Designing a minibinder against a Nocardia cupin domain

The starting design is a helical minibinder of 88 residues that rests on a cupin domain-containing protein from Nocardia, in what may be one domain of a longer chain.

Target sequence: MTETTSTAAQARIFQAQHQDKPWGHESIFAVVDGKYVGKVLHVRSGHALSLQKHLQKEETIFVLSGKARVDYGRTETDLASEELGPDDVIHIPARAVHRVTAITDVVMVEASTADPGWREDIVRFDDRYGRKGRTEP

Starting binder sequence: QKSFEELFDEAFEKFKNADYAEKMKILRELAKELYEGGFSIESVEEMAERFYEKVKENDNDPEALEDAKDFGKMLLNLYEDKLEEANQ

The two are predicted to dock like this:
């Protein structure tokens, strides 16, 4: 359709970007480089994200539906656990170790920082899906 | 084809003067080059260790040393991502 010129600010209407993951999928609805990212994560029951941390990225995750367990701590060997259900929120500052596991099918909303380099900003400690890929996500 | 030493020297020279965003790009490119060059995971681990030791030679700040360990893990993760891409 009609594109805007570089001199005109205008609202943009678009569909969220779908991205398949070994644990489910995500819908990325906001990417404003240098400012923020917004995603909806759909995690299938019994699946988990990698145990990980970010050196610069901060994120806040809101549980929209379902039930999840979060493992978190300062190091990968000293983790506490908490169950999260609808309306629960976890804020994960930079360098905090975390892993989210879906107890039921869970839908979560993430708001996170998008400082330059955010796409590469992950340190994974344990990736339960890393040895052999699934045939199809 | 660049040798292990050439890859390390080139990456470290760029890395030491780079801001965080550029450091991330350097690590991604290094992982790609190591994969394409046929280096084993053990060689990547050795490179990560060498990066840490080089930082330690130049900086006693505990935070800088911890960051160097984390950058090494990021290099390994990026290399493992390349291995996984090739199997998909």
């Amino acid at each position: 359709m009609t594109e805007t010129t570089s001199t005109a600010a205008q609202a943009r209407i678009f569909q969220a970007q779908h991205q398949d993951k070994p644990w489910g999928h995500e819908s990325i609805f906001a990417v404003v480089d240098g400012k923020y990212v917004g995603k909806v994560l759909h995690v299938r029951s019994g699946h988990a994200l990698s145990l990980q941390k970010h050196l610069q990225k901060e994120e806040t995750i809101f549980v929209l539906s379902g039930k999840a367990r979060v493992d978190y701590g300062r190091t990968e060997t000293d983790l506490a656990s908490e169950e999260l259900g609808p309306d629960d929120v976890i804020h994960i500052p930079a360098r905090a170790v975390h892993r989210v596991t879906a107890i039921t099918d869970v839908v979560m909303v993430e708001a996170s920082t998008a400082d330059p380099g955010w796409r590469e900003d992950i340190v994974r400690f344990d990736d339960r899906y890393g040895r052999k890929g699934r045939t199809e996500p | 084809q660049k040798s292990f030493e050439e890859l390390f020297d080139e990456a470290f020279e760029k890395f030491k003067n780079a801001d965080y965003a550029e450091k991330m790009k350097i690590l991604r490119e290094l992982a790609k080059e190591l994969y394409e060059g046929g280096f084993s995971i053990e060689s990547v681990e050795e490179m990560a260790e060498r990066f840490y030791e080089k930082v330690k030679e130049n900086d006693n700040d505990p935070e800088a040393l911890e960051d160097a360990k984390d950058f090494g893990k990021m290099l390994l993760n990026l290399y493992e991502d390349k291995l996984e891409e090739a199997n998909q």

All structures and outcomes here are computed by a structural model and remain unverified by experiment.

The binder presents helices 2 and 4 to a site made mostly of loops. On helix 2, Y20, A21 and M24 lie against the target's Q56, P116 and G117, respectively, and R28 forms a salt bridge with its E120. On helix 4, D70, F71 and M74 gather around target L55, K73 meets target V123 and F125, and N77 rests on target R124. Acidic residues on this helix pair with the target's basic ones: D67 with R95, D70 with K53 and R95, and D81 with R124.

Each variant is compared with the parent sequence, meaning the best design up to that point. Mutations are always in the binder.

Variant 1. F71→L with E84→R is predicted to diminish binding. In the parent, F71 sits against target L55, while E84 has no steady partner. The variant cannot be placed reliably, so its contacts are unknown. Leucine may cover L55 less fully, and arginine may be unwelcome near target R131, but the two effects cannot be separated.

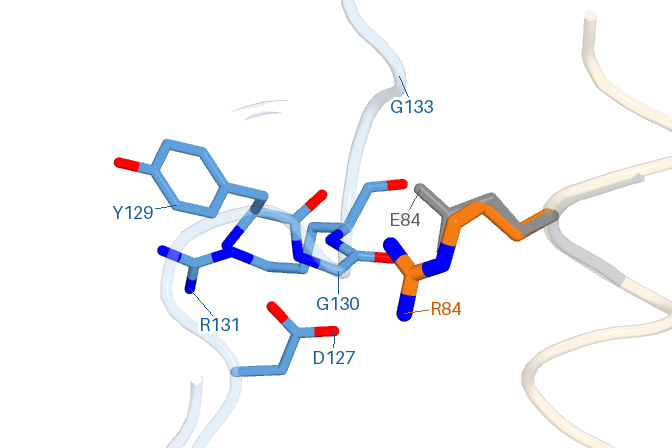
E84→R laid onto the parent's pose near target D127, Y129 and R131, with the old side chain gray, the new one orange and target residues blue. Dashes in these pictures mark polar contacts in a single prediction; the text goes by what most predictions agree on, which may be fewer bonds.

Variant 2. With R28→E and M74→F, predicted affinity falls sharply. No dependable pose emerges. Glutamate puts a negative charge where R28 pairs with target E120, and phenylalanine puts a rigid ring where flexible M74 fits against target L55. Repulsion, crowding or both could be responsible.

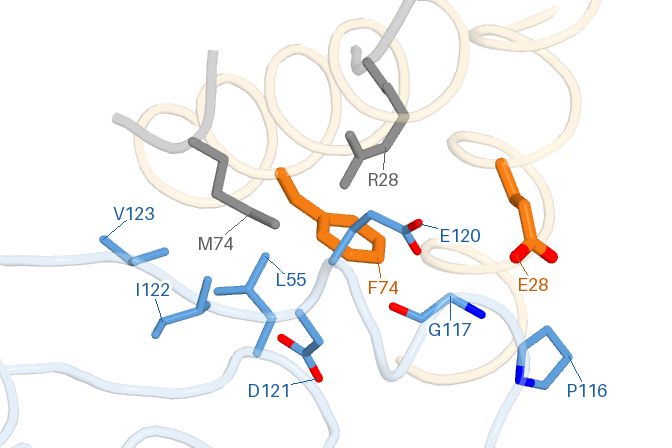
M74→F and R28→E, with target L55, P116, G117, E120 and D121.

Variant 3. A21→K and D81→E together bring a large fall in predicted affinity. The binding pose becomes uncertain. A21 lies against target P116, where a long, charged lysine may not fit. Glutamate keeps the charge of D81, but its extra carbon could spoil the geometry of the salt bridge to target R124.

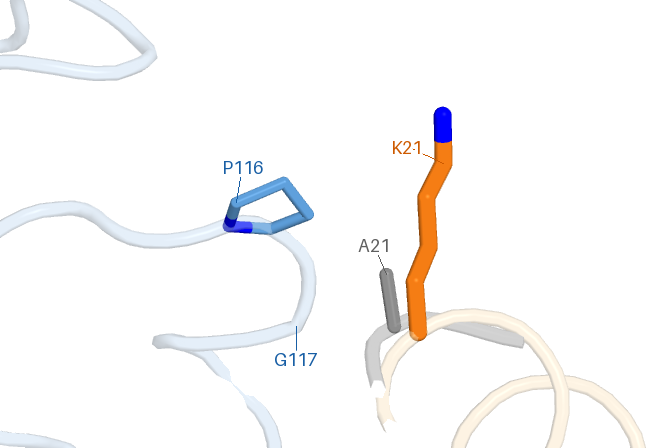
A21→K beside target P116 and G117.

Variant 4. Pairing Y20→R with D70→Y is predicted to diminish binding greatly. The model finds no convincing placement. Y20 gives up its ring contact with target Q56, and tyrosine cannot reproduce the salt bridges from D70 to target K53 and R95. Both mutations make the binder more positive near those basic residues, which may contribute.

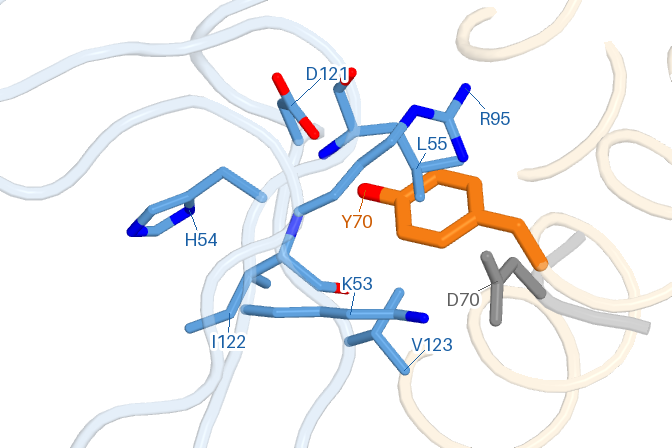
D70→Y laid onto the parent's pose, among target K53, L55, R95 and V123.

Variant 5. For D70→T with Q88→F, predicted affinity drops steeply. Here too the pose is unresolved. Q88, at the chain's end, has no lasting target contact in the parent, so suspicion falls on losing the charge that D70 offers to target K53 and R95. That reading also fits variant 4, although neither changes D70 alone.

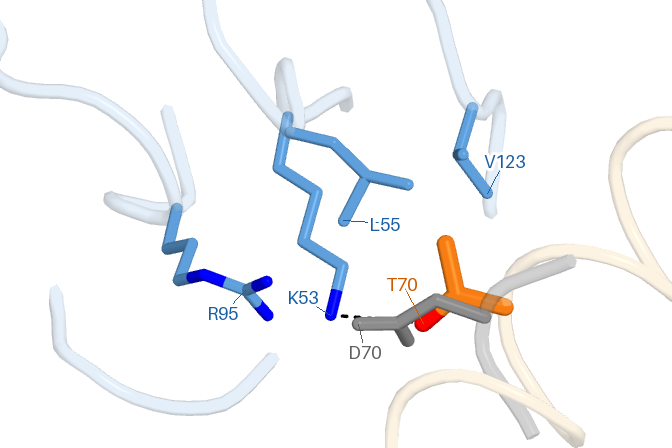
D70→T with target K53, L55, R95 and V123.

Variant 6. R28→K plus N77→V is predicted to diminish binding. The new contacts cannot be read with confidence. Lysine retains a positive charge for target E120, though with a shorter reach. Valine removes the polar amide lying against target R124, and its branched side chain suits a helix only moderately well. Either mutation could carry the cost.

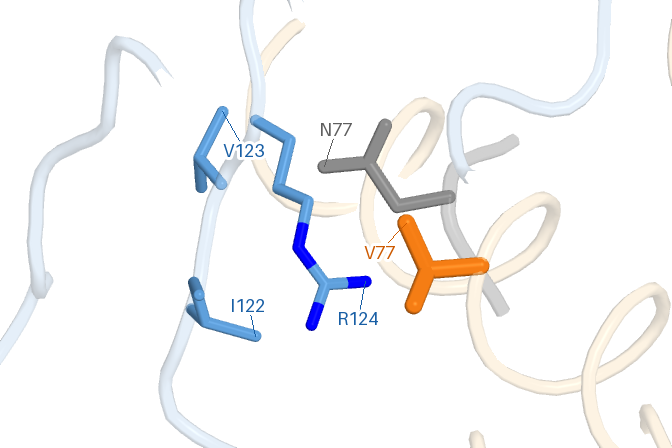
N77→V next to target I122, V123 and R124.

Variant 7. When A21→K is made alone, predicted affinity falls. Lysine is enough to unsettle the pose, consistent with too little room beside target P116. The loss is smaller than in variant 3, suggesting that D81→E adds a penalty of its own there.

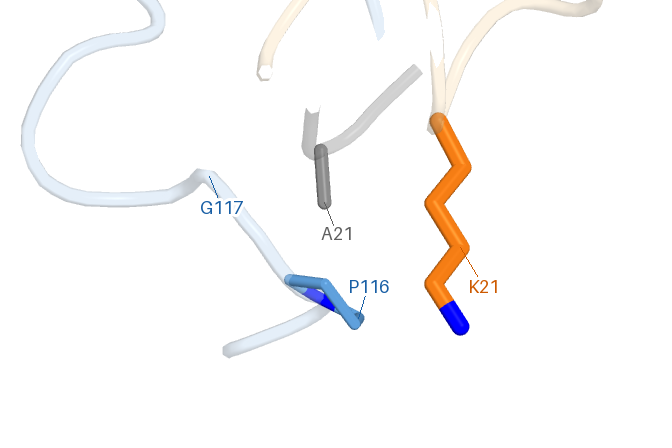
A21→K as a single mutation, with target P116 and G117.

Variant 8. A21→G is predicted to boost binding. Where alanine presses on target P116, glycine only grazes Q56, P116 and G117, and the binder shifts position. Glycine usually costs a helix some stability, but removing the methyl group may let helix 2 settle more comfortably against the target. Together with the lysine result, this suggests a tight spot. The variant becomes the parent sequence.

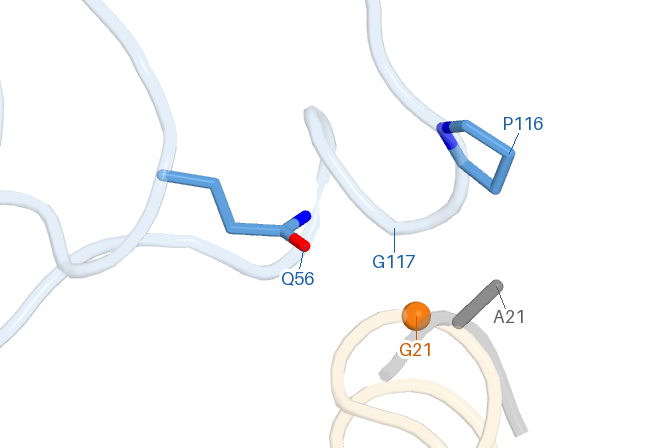
A21→G with target Q56, P116 and G117.

Variant 9. With Y20→M and K73→R, predicted affinity rises. In the shifted parent, Y20 lies against target L55 and Q56 and hydrogen-bonds to R95. Methionine keeps the packing without that bond. K73 now touches only target V123, whereas arginine also reaches F125, whose ring can suit a flat guanidinium group. Elsewhere, binder N77 gains a hydrogen bond to the backbone of target R124, and binder M24 loses contact with target G117. Neither mutation can be credited alone, and both are carried forward.

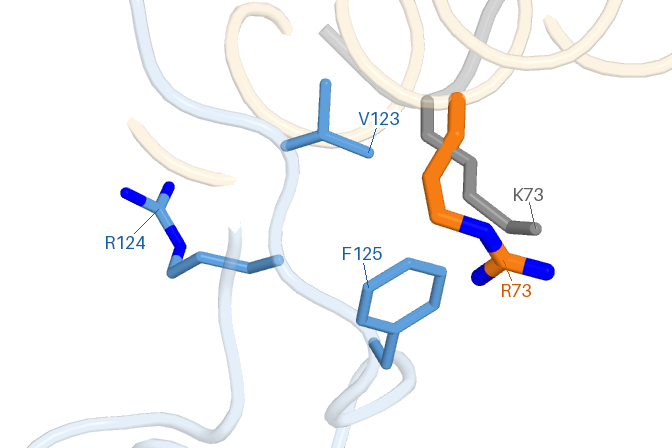
K73→R alongside target V123, R124 and F125.

Variant 10. E45→D leaves predicted affinity essentially unchanged. E45, on helix 3, has no steady contact, and aspartate merely brushes target R134. Keeping the same charge at so peripheral a position would be expected to matter little. The parent sequence stays.

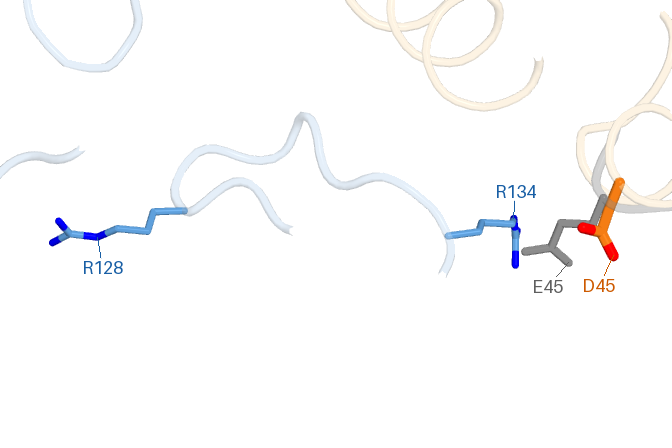
E45→D with target R128 and R134.

Variant 11. M24→A combined with K69→R is predicted to diminish binding. In the current parent, M24 nestles among target L55, Q56, E120 and D121, while alanine only skims G117 and E120. Neither lysine nor arginine at 69 holds on to the target, so the space left by methionine is the likelier cause.

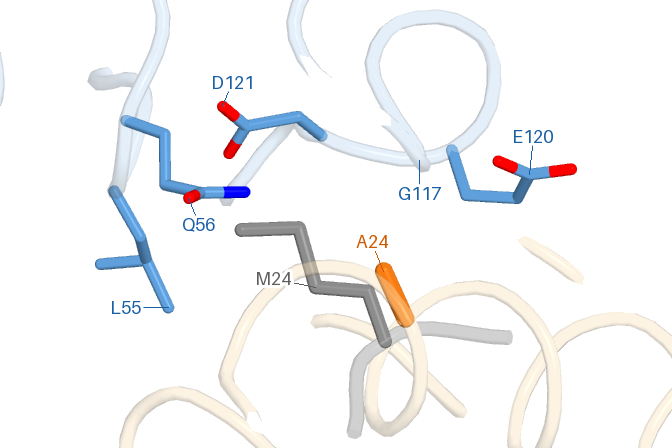
M24→A among target L55, Q56, G117, E120 and D121.

Variant 12. D81→S sends predicted affinity down sharply. The short, neutral serine loses the salt bridge to target R124 and finds no other partner. The hydrogen bond from binder N77 to the backbone of R124 disappears too. This single mutation suggests that D81 anchors its end of helix 4 and helps hold N77 in place.

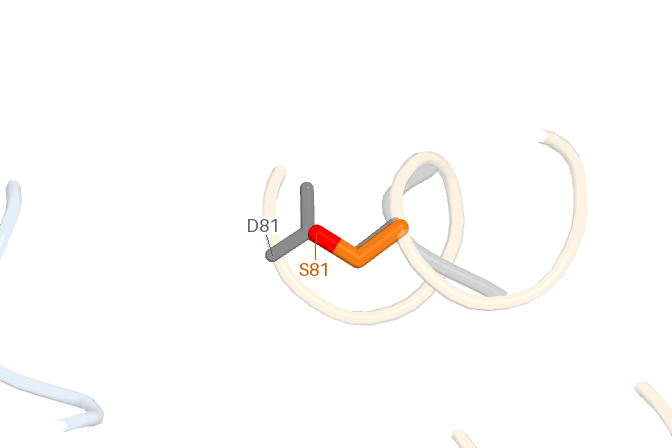
D81→S, with the parent binder laid onto the new pose and no target residue near enough to draw.

Variant 13. After R28→T, predicted affinity holds about level. Threonine gives up the salt bridge and scarcely reaches target E120, and the binder shifts. The bridge thus appears dispensable in this parent, perhaps because exposed charges are nearly as well satisfied by water. The mutation is not kept.

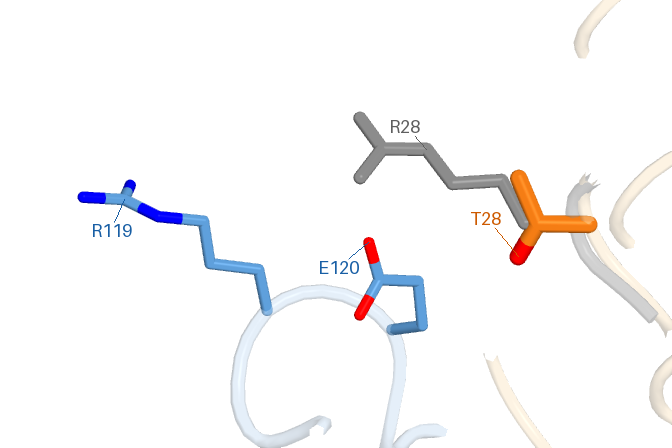
R28→T near target R119 and E120.

Variant 14. Predicted affinity falls with M24→A and F51→Y. Alanine again trades methionine's snug fit for glancing contact with target G117 and E120. Position 51, on helix 3, stays clear of the target with either ring. Binder D70 gains a salt bridge to target R95, evidently without making up the loss. The shared mutation here and in variant 11 points to M24.

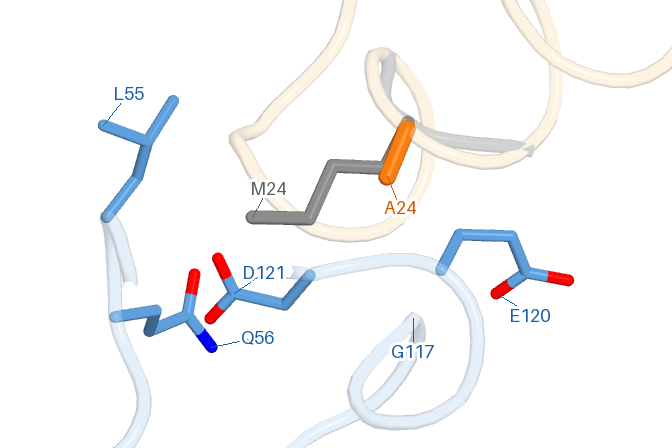
M24→A with target L55, Q56, G117, E120 and D121.

Variant 15. M24→Q on its own is predicted to diminish binding. Glutamine hydrogen-bonds to target Q56 and D121 and still lies against D121, but loses the packing on L55 and E120. Burying an amide means stripping away its water, and the new bonds may not repay that cost. With the alanine results, this suggests that the position needs both length and nonpolar character.

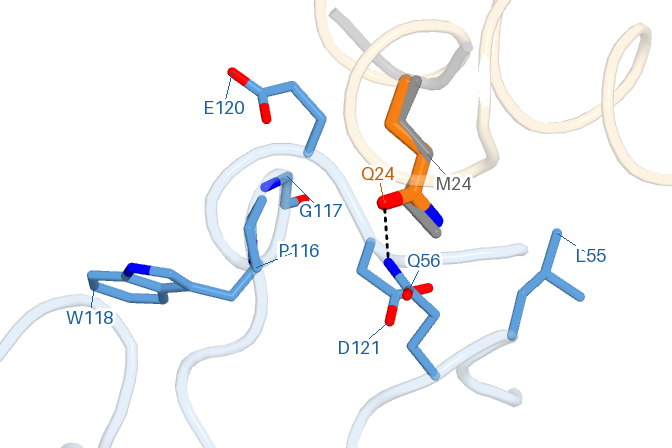
M24→Q surrounded by target L55, Q56, G117, E120 and D121.

Variant 16. R28→A together with I41→E is predicted to boost binding. Alanine stays against target E120 without a salt bridge, and the binder shifts. Binder M24 regains target G117 and leaves L55 and E120. Position 41, on helix 3, has no steady target contact before or after. A compact, helix-friendly alanine may ease the fit, while glutamate could act through the binder's fold or overall charge, but the contacts do not settle which matters. Both mutations are kept.

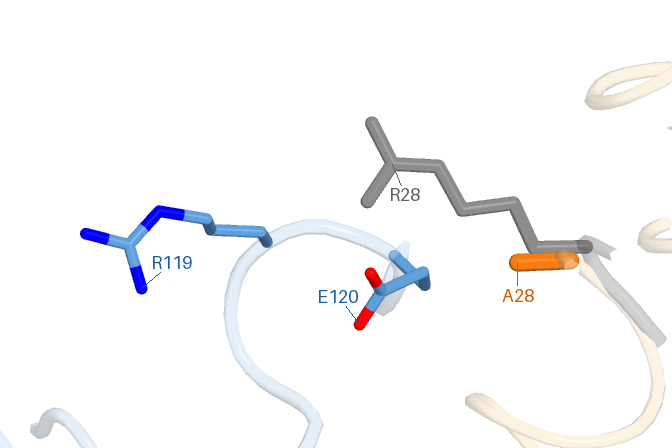
R28→A beside target R119 and E120.

Variant 16 is the best design overall. It carries Y20→M, A21→G, R28→A, I41→E and K73→R, has a confidently modelled interface, and is predicted to bind far better than the start.

Final binder sequence: QKSFEELFDEAFEKFKNADMGEKMKILAELAKELYEGGFSEESVEEMAERFYEKVKENDNDPEALEDAKDFGRMLLNLYEDKLEEANQ

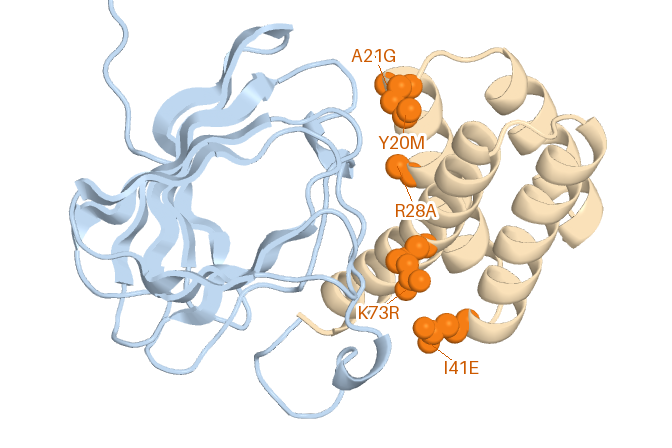
The final complex, with the target pale blue, the binder pale orange and side chains that differ from the start as orange spheres.

For this target, the predictions favor acidic residues along helix 4 facing its basic side chains. The clearest case is D81 with target R124, supported by the hydrogen bond from N77 to that residue's backbone. D70 pairs with target K53 and D67 with target R95, though neither is tested alone. Between the charges, binder M20, F71 and M74 provide nonpolar cover for target L55, and R73 lies across target V123 and F125. In the final pose, binder L78 also meets target E120, and binder E84 meets target R131.

On helix 2, the predictions favor glycine at 21 near target P116, and a long, nonpolar methionine at 24 against target Q56, G117 and D121. Position 28 can be small and neutral despite facing target E120. They argue against lysine at 21, a short or polar residue at 24, and removing the acid at 81 or, less certainly, at 70. Along this helix, fit appears to count for more than added hydrogen bonds or salt bridges.